The target is a DUF5050 domain-containing protein, or possibly one domain of it. Its binding site combines strands rich in tyrosine and leucine with loops bearing methionine, glycine and basic residues.

Target sequence: MAEVVANTGVSKDSGYLYYLGKDGNVWRTKMARGGKKTGGGPEMVASAGVTREDGFLYYIDKGGNVARSPMARGRK

The binder is a nanobody, which starts as: EVQLVESGGGLVQPGRSLTLSCAASGFTVGERITGWYRQAPGKQRELVAAIFVDQATYADSVKGRFTISRDNAKNSIYLQMNSLRPEDTALYYCAAFDYQTDRDYWGQGTQVTVSS

Here is the predicted structure of the unmutated complex.
Amino acid sequence: MAEVVANTGVSKDSGYLYYLGKDGNVWRTKMARGGKKTGGGPEMVASAGVTREDGFLYYIDKGGNVARSPMARGRK
Amino acid sequence: EVQLVESGGGLVQPGRSLTLSCAASGFTVGERITGWYRQAPGKQRELVAAIFVDQATYADSVKGRFTISRDNAKNSIYLQMNSLRPEDTALYYCAAFDYQTDRDYWGQGTQVTVSS
Repeated sequence: MAEVVANTGVSKDSGYLYYLGKDGNVWRTKMARGGKKTGGGPEMVASAGVTREDGFLYYIDKGGNVARSPMARGRK
Repeated sequence: EVQLVESGGGLVQPGRSLTLSCAASGFTVGERITGWYRQAPGKQRELVAAIFVDQATYADSVKGRFTISRDNAKNSIYLQMNSLRPEDTALYYCAAFDYQTDRDYWGQGTQVTVSS
């Protein structure tokens, strides 16, 4: 179901959330957006050059690569 | 329309457990970073826990006691709160963050009170 779209190979540190940013690169944050400031804000960790396509969820897989899977349509 | 509805709050004794639920509609919870925040009277709102795909992060004050989880079939996230302390007393908010569109979504909150 999932498909790797960039082989970034990022080493994921515990305590961080990794995601594909609006710029098409790999970012991480220690805090979800909207929380109180405690340091560890978003930082870019790898260039990926990925352009999002509608209908896919983009994420960073266990190998540290940018992957995507089709979005679920509605709830069970 | 995006909605987040919290439930499961209440009055509990110290040392007990409580599970909070957050039902989402208008989006799929697995698509975005989602999580729990809390605000005690006179305090700033603070992150409790957040989850995305297979990753979770916790505030230092709740590590080892609280667990965040997601149920994609129910489009919901949960917060299992164990070993509750009086300092955990707060209004707990469910939130979702869409880094693609820069939209943030917040629930109205569920009160948790830990007292003898």

Residues are numbered sequentially along each chain, without an antibody numbering scheme. All structures and effects on binding come from computation, and none was measured.

At the start, the binder's CDR1 and CDR2 loops lie against target Leu17, Tyr19, Tyr59 and Met71, while CDR3 and nearby framework residues meet the target loop from Met31 to Gly34. Each candidate is made from the running best, initially this starting design, and compared with it.

Candidate 1 makes the change Gln55→Tyr in CDR2, where the glutamine rests on target Leu17 and hydrogen-bonds to the backbone of Tyr18. The change is predicted to impair binding. No reliable bound arrangement emerges, perhaps because a rigid ring cannot reproduce the hydrogen bond of the slender, flexible glutamine.

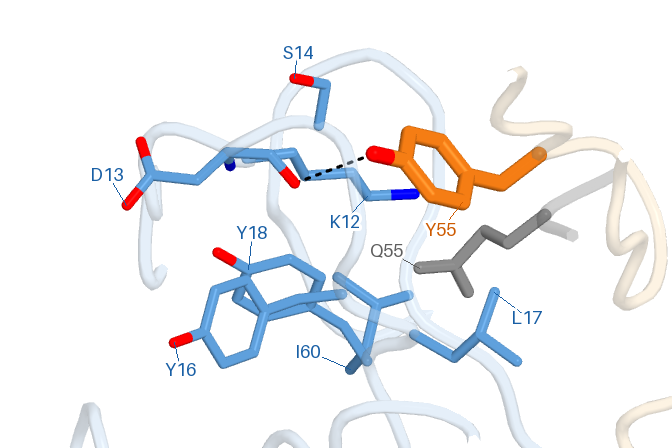
Gln55→Tyr near target Leu17 and Tyr18, with the old side chain gray, the new one orange and target residues blue. Each close-up shows one of several predicted models, with close polar atoms joined by dashes; only those that persist from model to model count as bonds in the text.

Candidate 2 combines Gly30→Tyr and Glu31→Asp in CDR1 with Phe97→Tyr in CDR3. Gly30 grazes target Leu57, Glu31 lies against target Met71, and Phe97 covers target Ala32, Arg33 and Gly34. Together the changes are predicted to impair binding. The complex cannot be modelled with confidence, and no single change can be blamed.

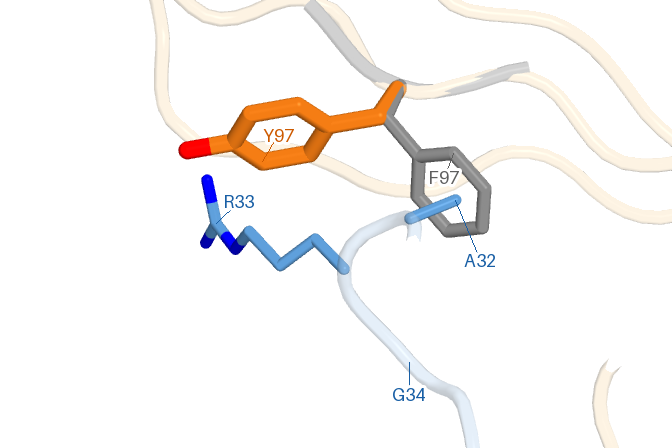
Phe97→Tyr, overlaid on the earlier design's pose, beside target Ala32, Arg33 and Gly34.

Candidate 3 introduces Val53→Tyr at a CDR2 position that touches target Tyr59. Predicted binding is essentially unchanged. The tyrosine meets the same partner, which suggests room for a ring but little reward for one, and valine stays.

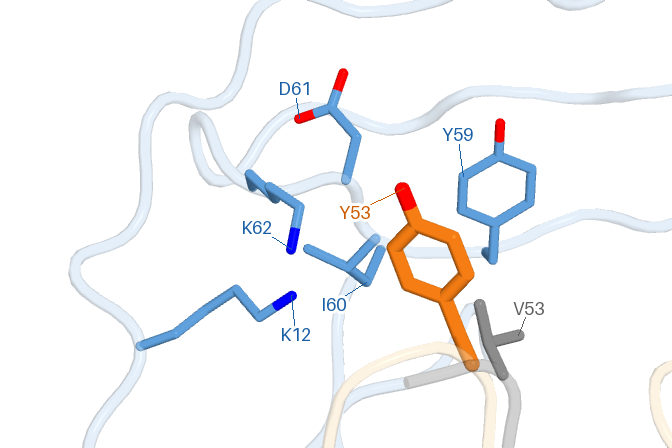
Val53→Tyr with target Tyr59, Ile60 and Lys62.

Candidate 4 carries Ile33→Trp in CDR1, where the isoleucine sits against target Leu17 and Tyr19. This is predicted to impair binding. The binder's placement becomes uncertain, plausibly because the broad indole does not fit the space that isoleucine occupies.

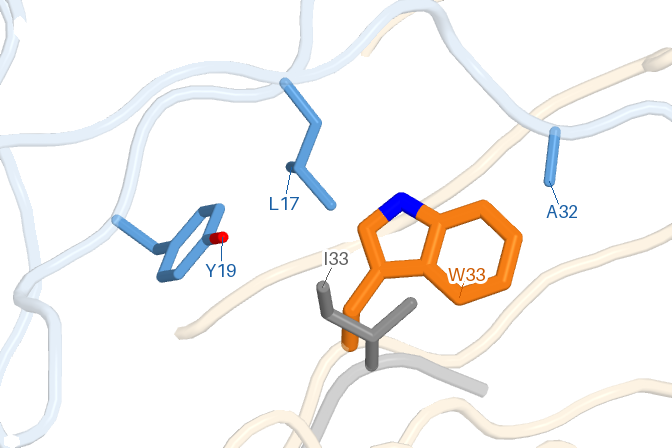
Ile33→Trp with target Leu17, Tyr19 and Ala32.

Candidate 5 returns to the valine beside target Tyr59 with Val53→Phe. Binding is predicted to stay about the same. The ring keeps the Tyr59 contact, while binder Gln55 gains target Lys12 and binder Tyr99 stops packing against target Arg33. These shifts may offset one another, and the change is not kept.

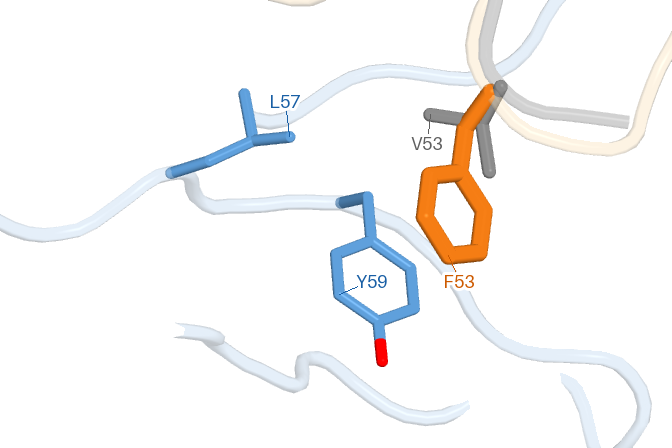
Val53→Phe beside target Leu57 and Tyr59.

Candidate 6 joins Phe52→Arg and Asp54→Tyr in CDR2 with Asp104→Leu in CDR3. Phe52 leans on target Tyr19, Asp54 just reaches target Lys12, and Asp104 forms a salt bridge with target Arg33. The set is predicted to impair binding, and it yields no dependable pose. Losing an aromatic contact, losing a salt bridge and making the binder more positive near a basic site could each contribute.

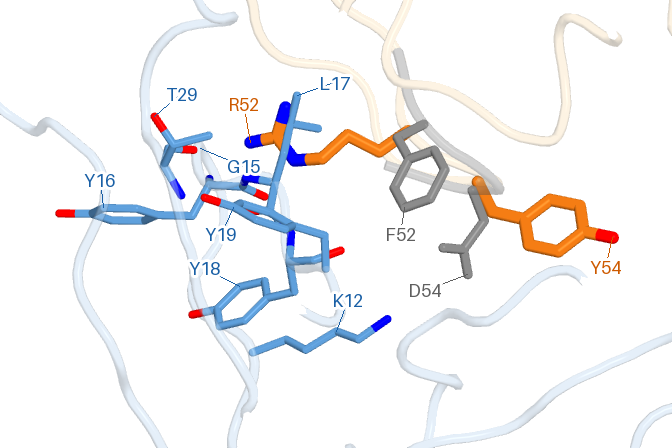
Phe52→Arg and Asp54→Tyr, superimposed on the earlier design's pose, near target Lys12, Leu17 and Tyr19.

In candidate 7, Phe97→Gly removes the ring that lies along target Ala32, Arg33 and Gly34. The removal is predicted to impair binding. With no trustworthy complex to inspect, the likely explanation is that glycine leaves this target loop unsupported and makes CDR3 more flexible.

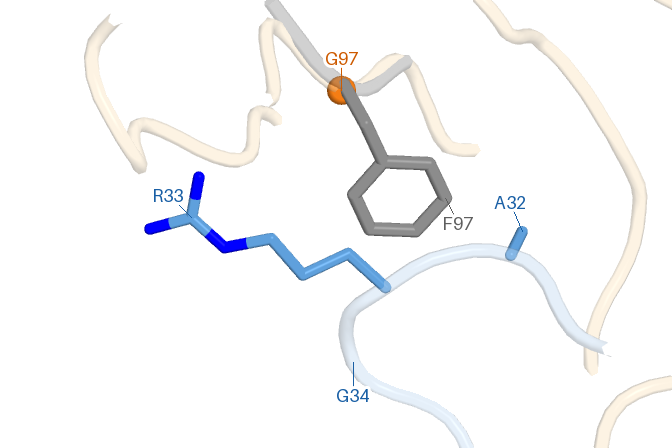
Phe97→Gly, placed on the earlier design's pose, with target Ala32, Arg33 and Gly34.

Candidate 8 applies Phe52→Ile to the ring contacting target Tyr19. It is predicted to impair binding, and the bound geometry is left unresolved. Since isoleucine is also nonpolar, the position may depend on the reach or flat shape of phenylalanine.

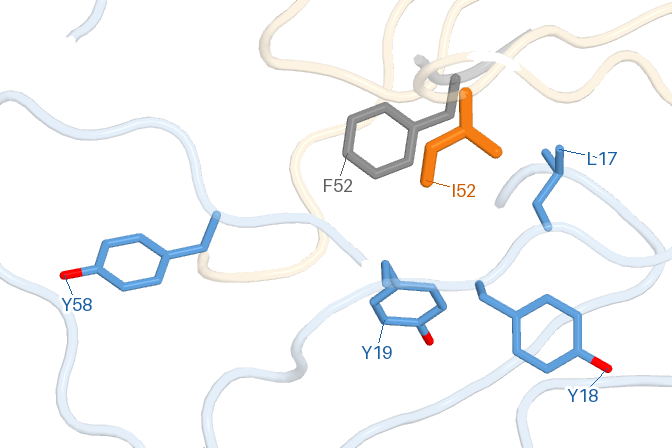
Phe52→Ile, overlaid on the earlier design's pose, near target Leu17, Tyr18 and Tyr19.

Candidate 9 makes the change Gly30→Trp, where glycine only brushes target Leu57. Little effect on binding is predicted. The indole does settle against Leu57, but the added contact brings no evident benefit, so the starting design remains the running best.

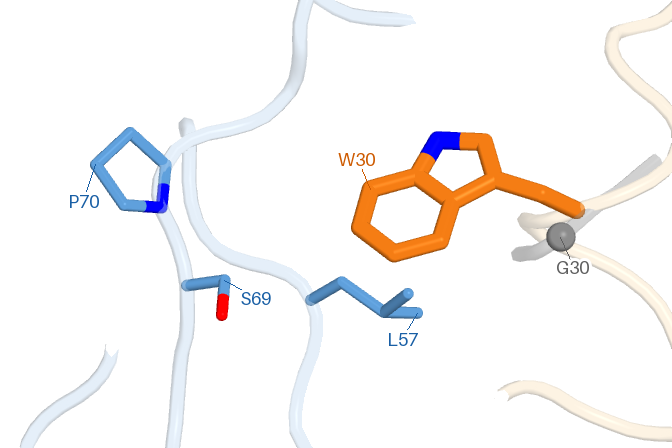
Gly30→Trp with target Leu57, Ser69 and Pro70.

Candidate 10 introduces Tyr99→Ile in CDR3. The tyrosine contacts target Tyr19 and Arg33 and hydrogen-bonds to the Arg33 backbone. The change is predicted to improve binding greatly, and this candidate becomes the running best. Isoleucine keeps only the Tyr19 contact, but binder Gln55 now reaches target Lys12 and binder Thr57 reaches target Lys30. A compact nonpolar side chain may let the whole interface seat better, outweighing the lost hydrogen bond.

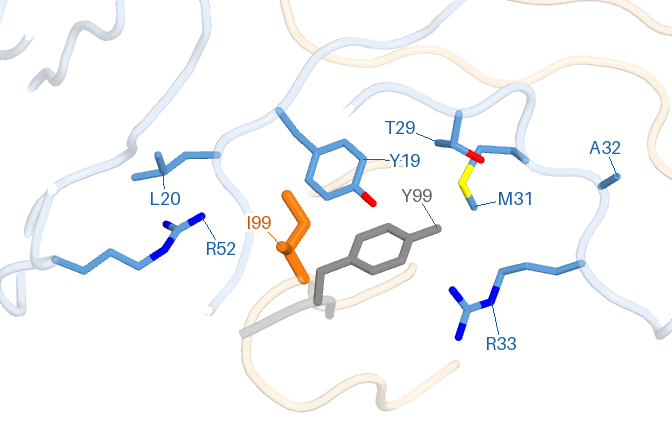
Tyr99→Ile among target Tyr19, Met31 and Arg33.

Candidate 11 adds Glu31→Asn. In the running best, the glutamate touches target Met71 and hydrogen-bonds to the backbone of Ala72. The replacement is predicted to improve binding and is carried forward. Asparagine retains Met71, lies against target Lys76 and hydrogen-bonds to its backbone, as binder Arg32 now also does. These backbone bonds may secure the end of the target chain well enough to repay the loss of a salt bridge between binder Asp54 and target Lys12.

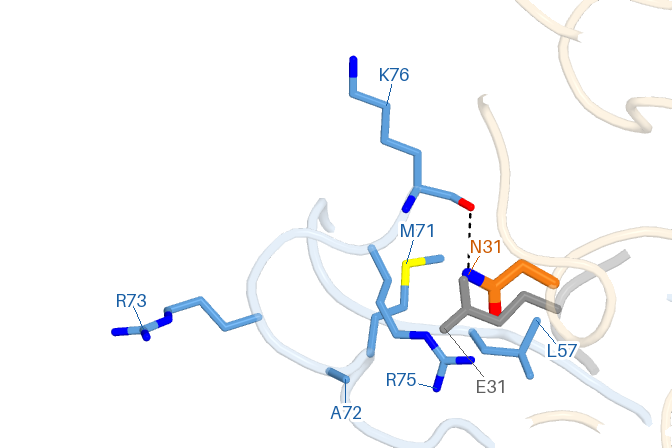
Glu31→Asn with target Met71, Ala72 and Lys76.

Candidate 12 makes the change Thr57→Val in CDR2. The threonine hydrogen-bonds to the backbone of target Gly15 and contacts Gly15, Leu17 and Lys30. Predicted binding holds level, so the change is set aside. Valine gives up the hydrogen bond and Lys30 but adds target Tyr16, apparently an even trade.

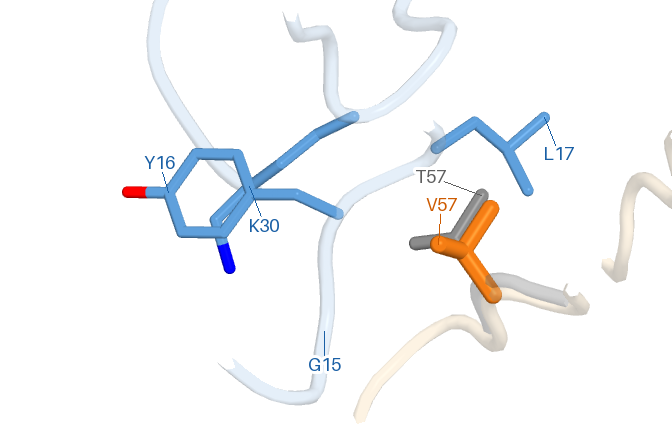
Thr57→Val with target Gly15, Tyr16, Leu17 and Lys30.

Candidate 13 combines Asp54→Glu, Thr57→Ser and Phe97→Tyr. Asp54 skims target Lys12 and Lys62, Thr57 has the contacts just described, and Phe97 now rests on target Met31 and Arg33. The combination is predicted to impair binding severely. Glu54 stays peripheral, Ser57 keeps the hydrogen bond but packs only against Leu17, and Tyr97 scarcely reaches target Gly34. Salt bridges from binder Asp102 to target Lys22 and from binder Asp104 to target Arg33 also disappear. This candidate alone cannot show which change is responsible.

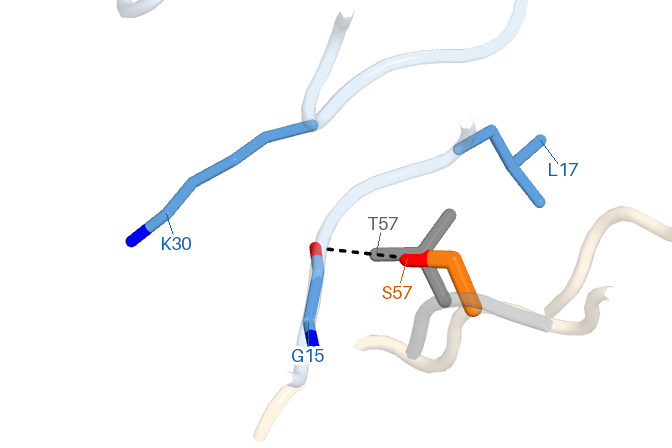
Thr57→Ser beside target Gly15, Leu17 and Lys30.

Candidate 14 groups Thr57→Val, at the threonine bonded to target Gly15, with Gln100→Ser and Asp104→Tyr in CDR3. Gln100 lies against target Arg52, and Asp104 pairs with target Arg33. These changes are predicted to impair binding greatly. Val57 sits as in candidate 12, Ser100 loses Arg52, and Tyr104 exchanges the salt bridge for contact with target Met31. Binder Ala50 also loses Met31, and binder Phe97 loses Arg33. Because the valine was neutral alone, suspicion falls on one or both CDR3 changes.

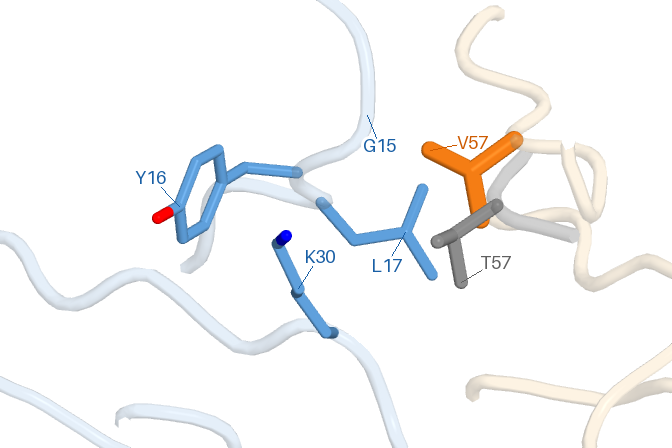
Thr57→Val near target Gly15, Tyr16, Leu17 and Lys30.

Candidate 15 carries Phe97→Tyr alone, adding a hydroxyl to the ring that meets target Met31 and Arg33. This is predicted to impair binding sharply. Tyr97 holds no stable target contact. Although binder Ile33 gains target Tyr19, binder Tyr37, Thr57 and Asp102 lose their interactions with target Arg33, Lys30 and Lys22, respectively. The hydroxyl probably finds neither room nor a polar partner, and this change could by itself account for candidate 13.

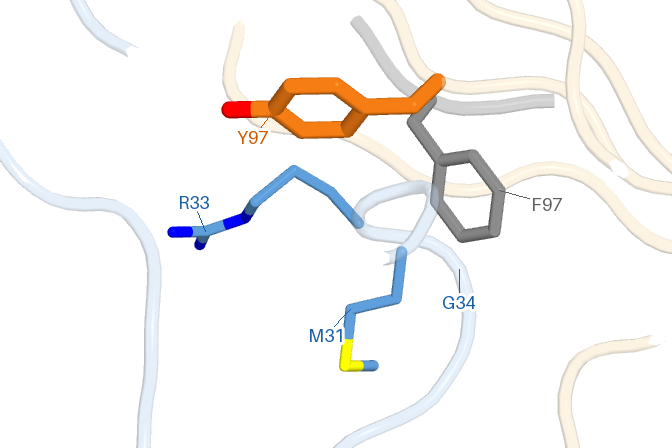
Phe97→Tyr with target Met31, Arg33 and Gly34.

Candidate 16 introduces Ala56→Thr in CDR2, where alanine lightly touches target Gly15 and Leu17. Binding is predicted to be much the same, and the running best stands. Threonine adds only a glancing contact with target Tyr16, as might be expected at the rim of an interface.

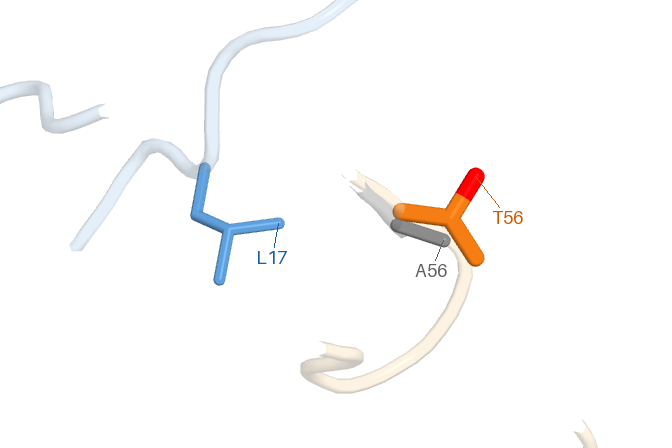
Ala56→Thr beside target Leu17.

Candidate 17 brings together Asn31→Tyr, Ala56→Thr and Thr57→Val. Asn31 contacts target Met71 and Lys76 and bonds to the Lys76 backbone, Ala56 grazes target Gly15 and Leu17, and Thr57 bonds to Gly15 while touching Leu17 and Lys30. The trio is predicted to improve binding and is kept. Tyr31 spreads across target Leu57, Met71, Arg75 and Lys76 and hydrogen-bonds to the Ala72 backbone. Thr56 remains marginal, while Val57 meets target Gly15, Tyr16, Leu17 and Met31. Both CDR2 changes were neutral singly, which points toward the tyrosine's wider packing, but it was not tested alone and the three may act jointly.

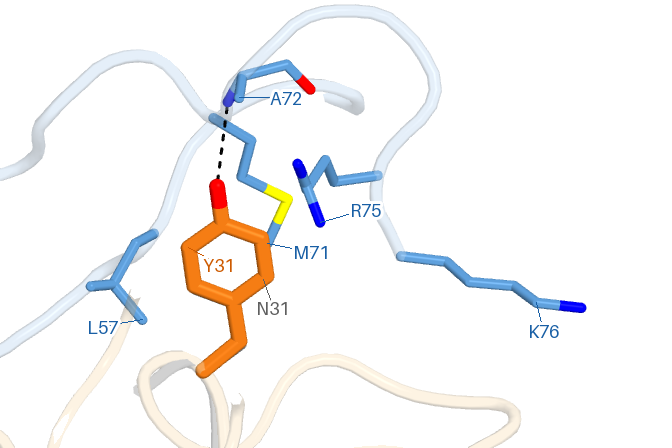
Asn31→Tyr among target Leu57, Met71, Ala72, Arg75 and Lys76.

Candidate 17 is the best design overall. It differs from the start by Glu31→Tyr, Ala56→Thr, Thr57→Val and Tyr99→Ile, has a confidently modelled interface, and is predicted to bind far better.

Its sequence is: EVQLVESGGGLVQPGRSLTLSCAASGFTVGYRITGWYRQAPGKQRELVAAIFVDQTVYADSVKGRFTISRDNAKNSIYLQMNSLRPEDTALYYCAAFDIQTDRDYWGQGTQVTVSS

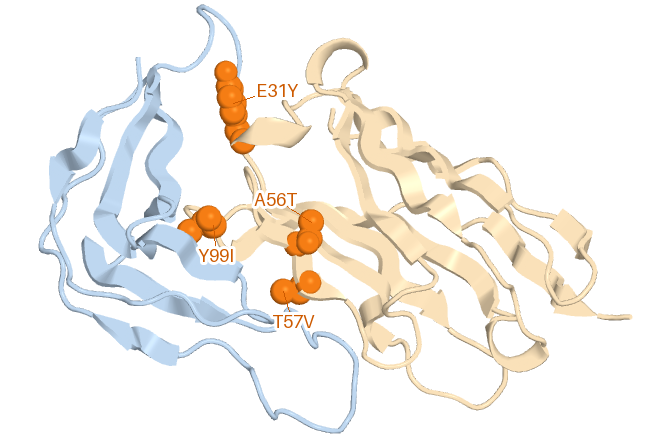
The final complex, with the target pale blue, the binder pale orange and side chains that differ from the start as orange spheres.

Against this target, the predictions favor closely fitted nonpolar side chains at the center of the interface: isoleucine at binder position 99 against target Tyr19, and phenylalanine at 97 against target Met31 and Arg33. They also favor keeping binder Ile33 and Phe52, which in the final model meet target Met31 and Leu57, respectively.

Around this center, they favor an uncharged residue at binder position 31 that can both pack and hydrogen-bond near the target's C terminus, along with Gln55 to bond to the backbone of target Tyr18. Binder Asp102 and Asp104 complement target Lys22 and Arg33, and binder Gln100 meets target Arg52, although their individual contributions were not isolated. Positions 30, 53, 56 and 57 tolerate the single changes tried, with little predicted gain. The changes to avoid are tyrosine or glycine at 97, tryptophan at 33, isoleucine at 52 and tyrosine at 55, and, less certainly, any that remove the CDR3 salt bridges.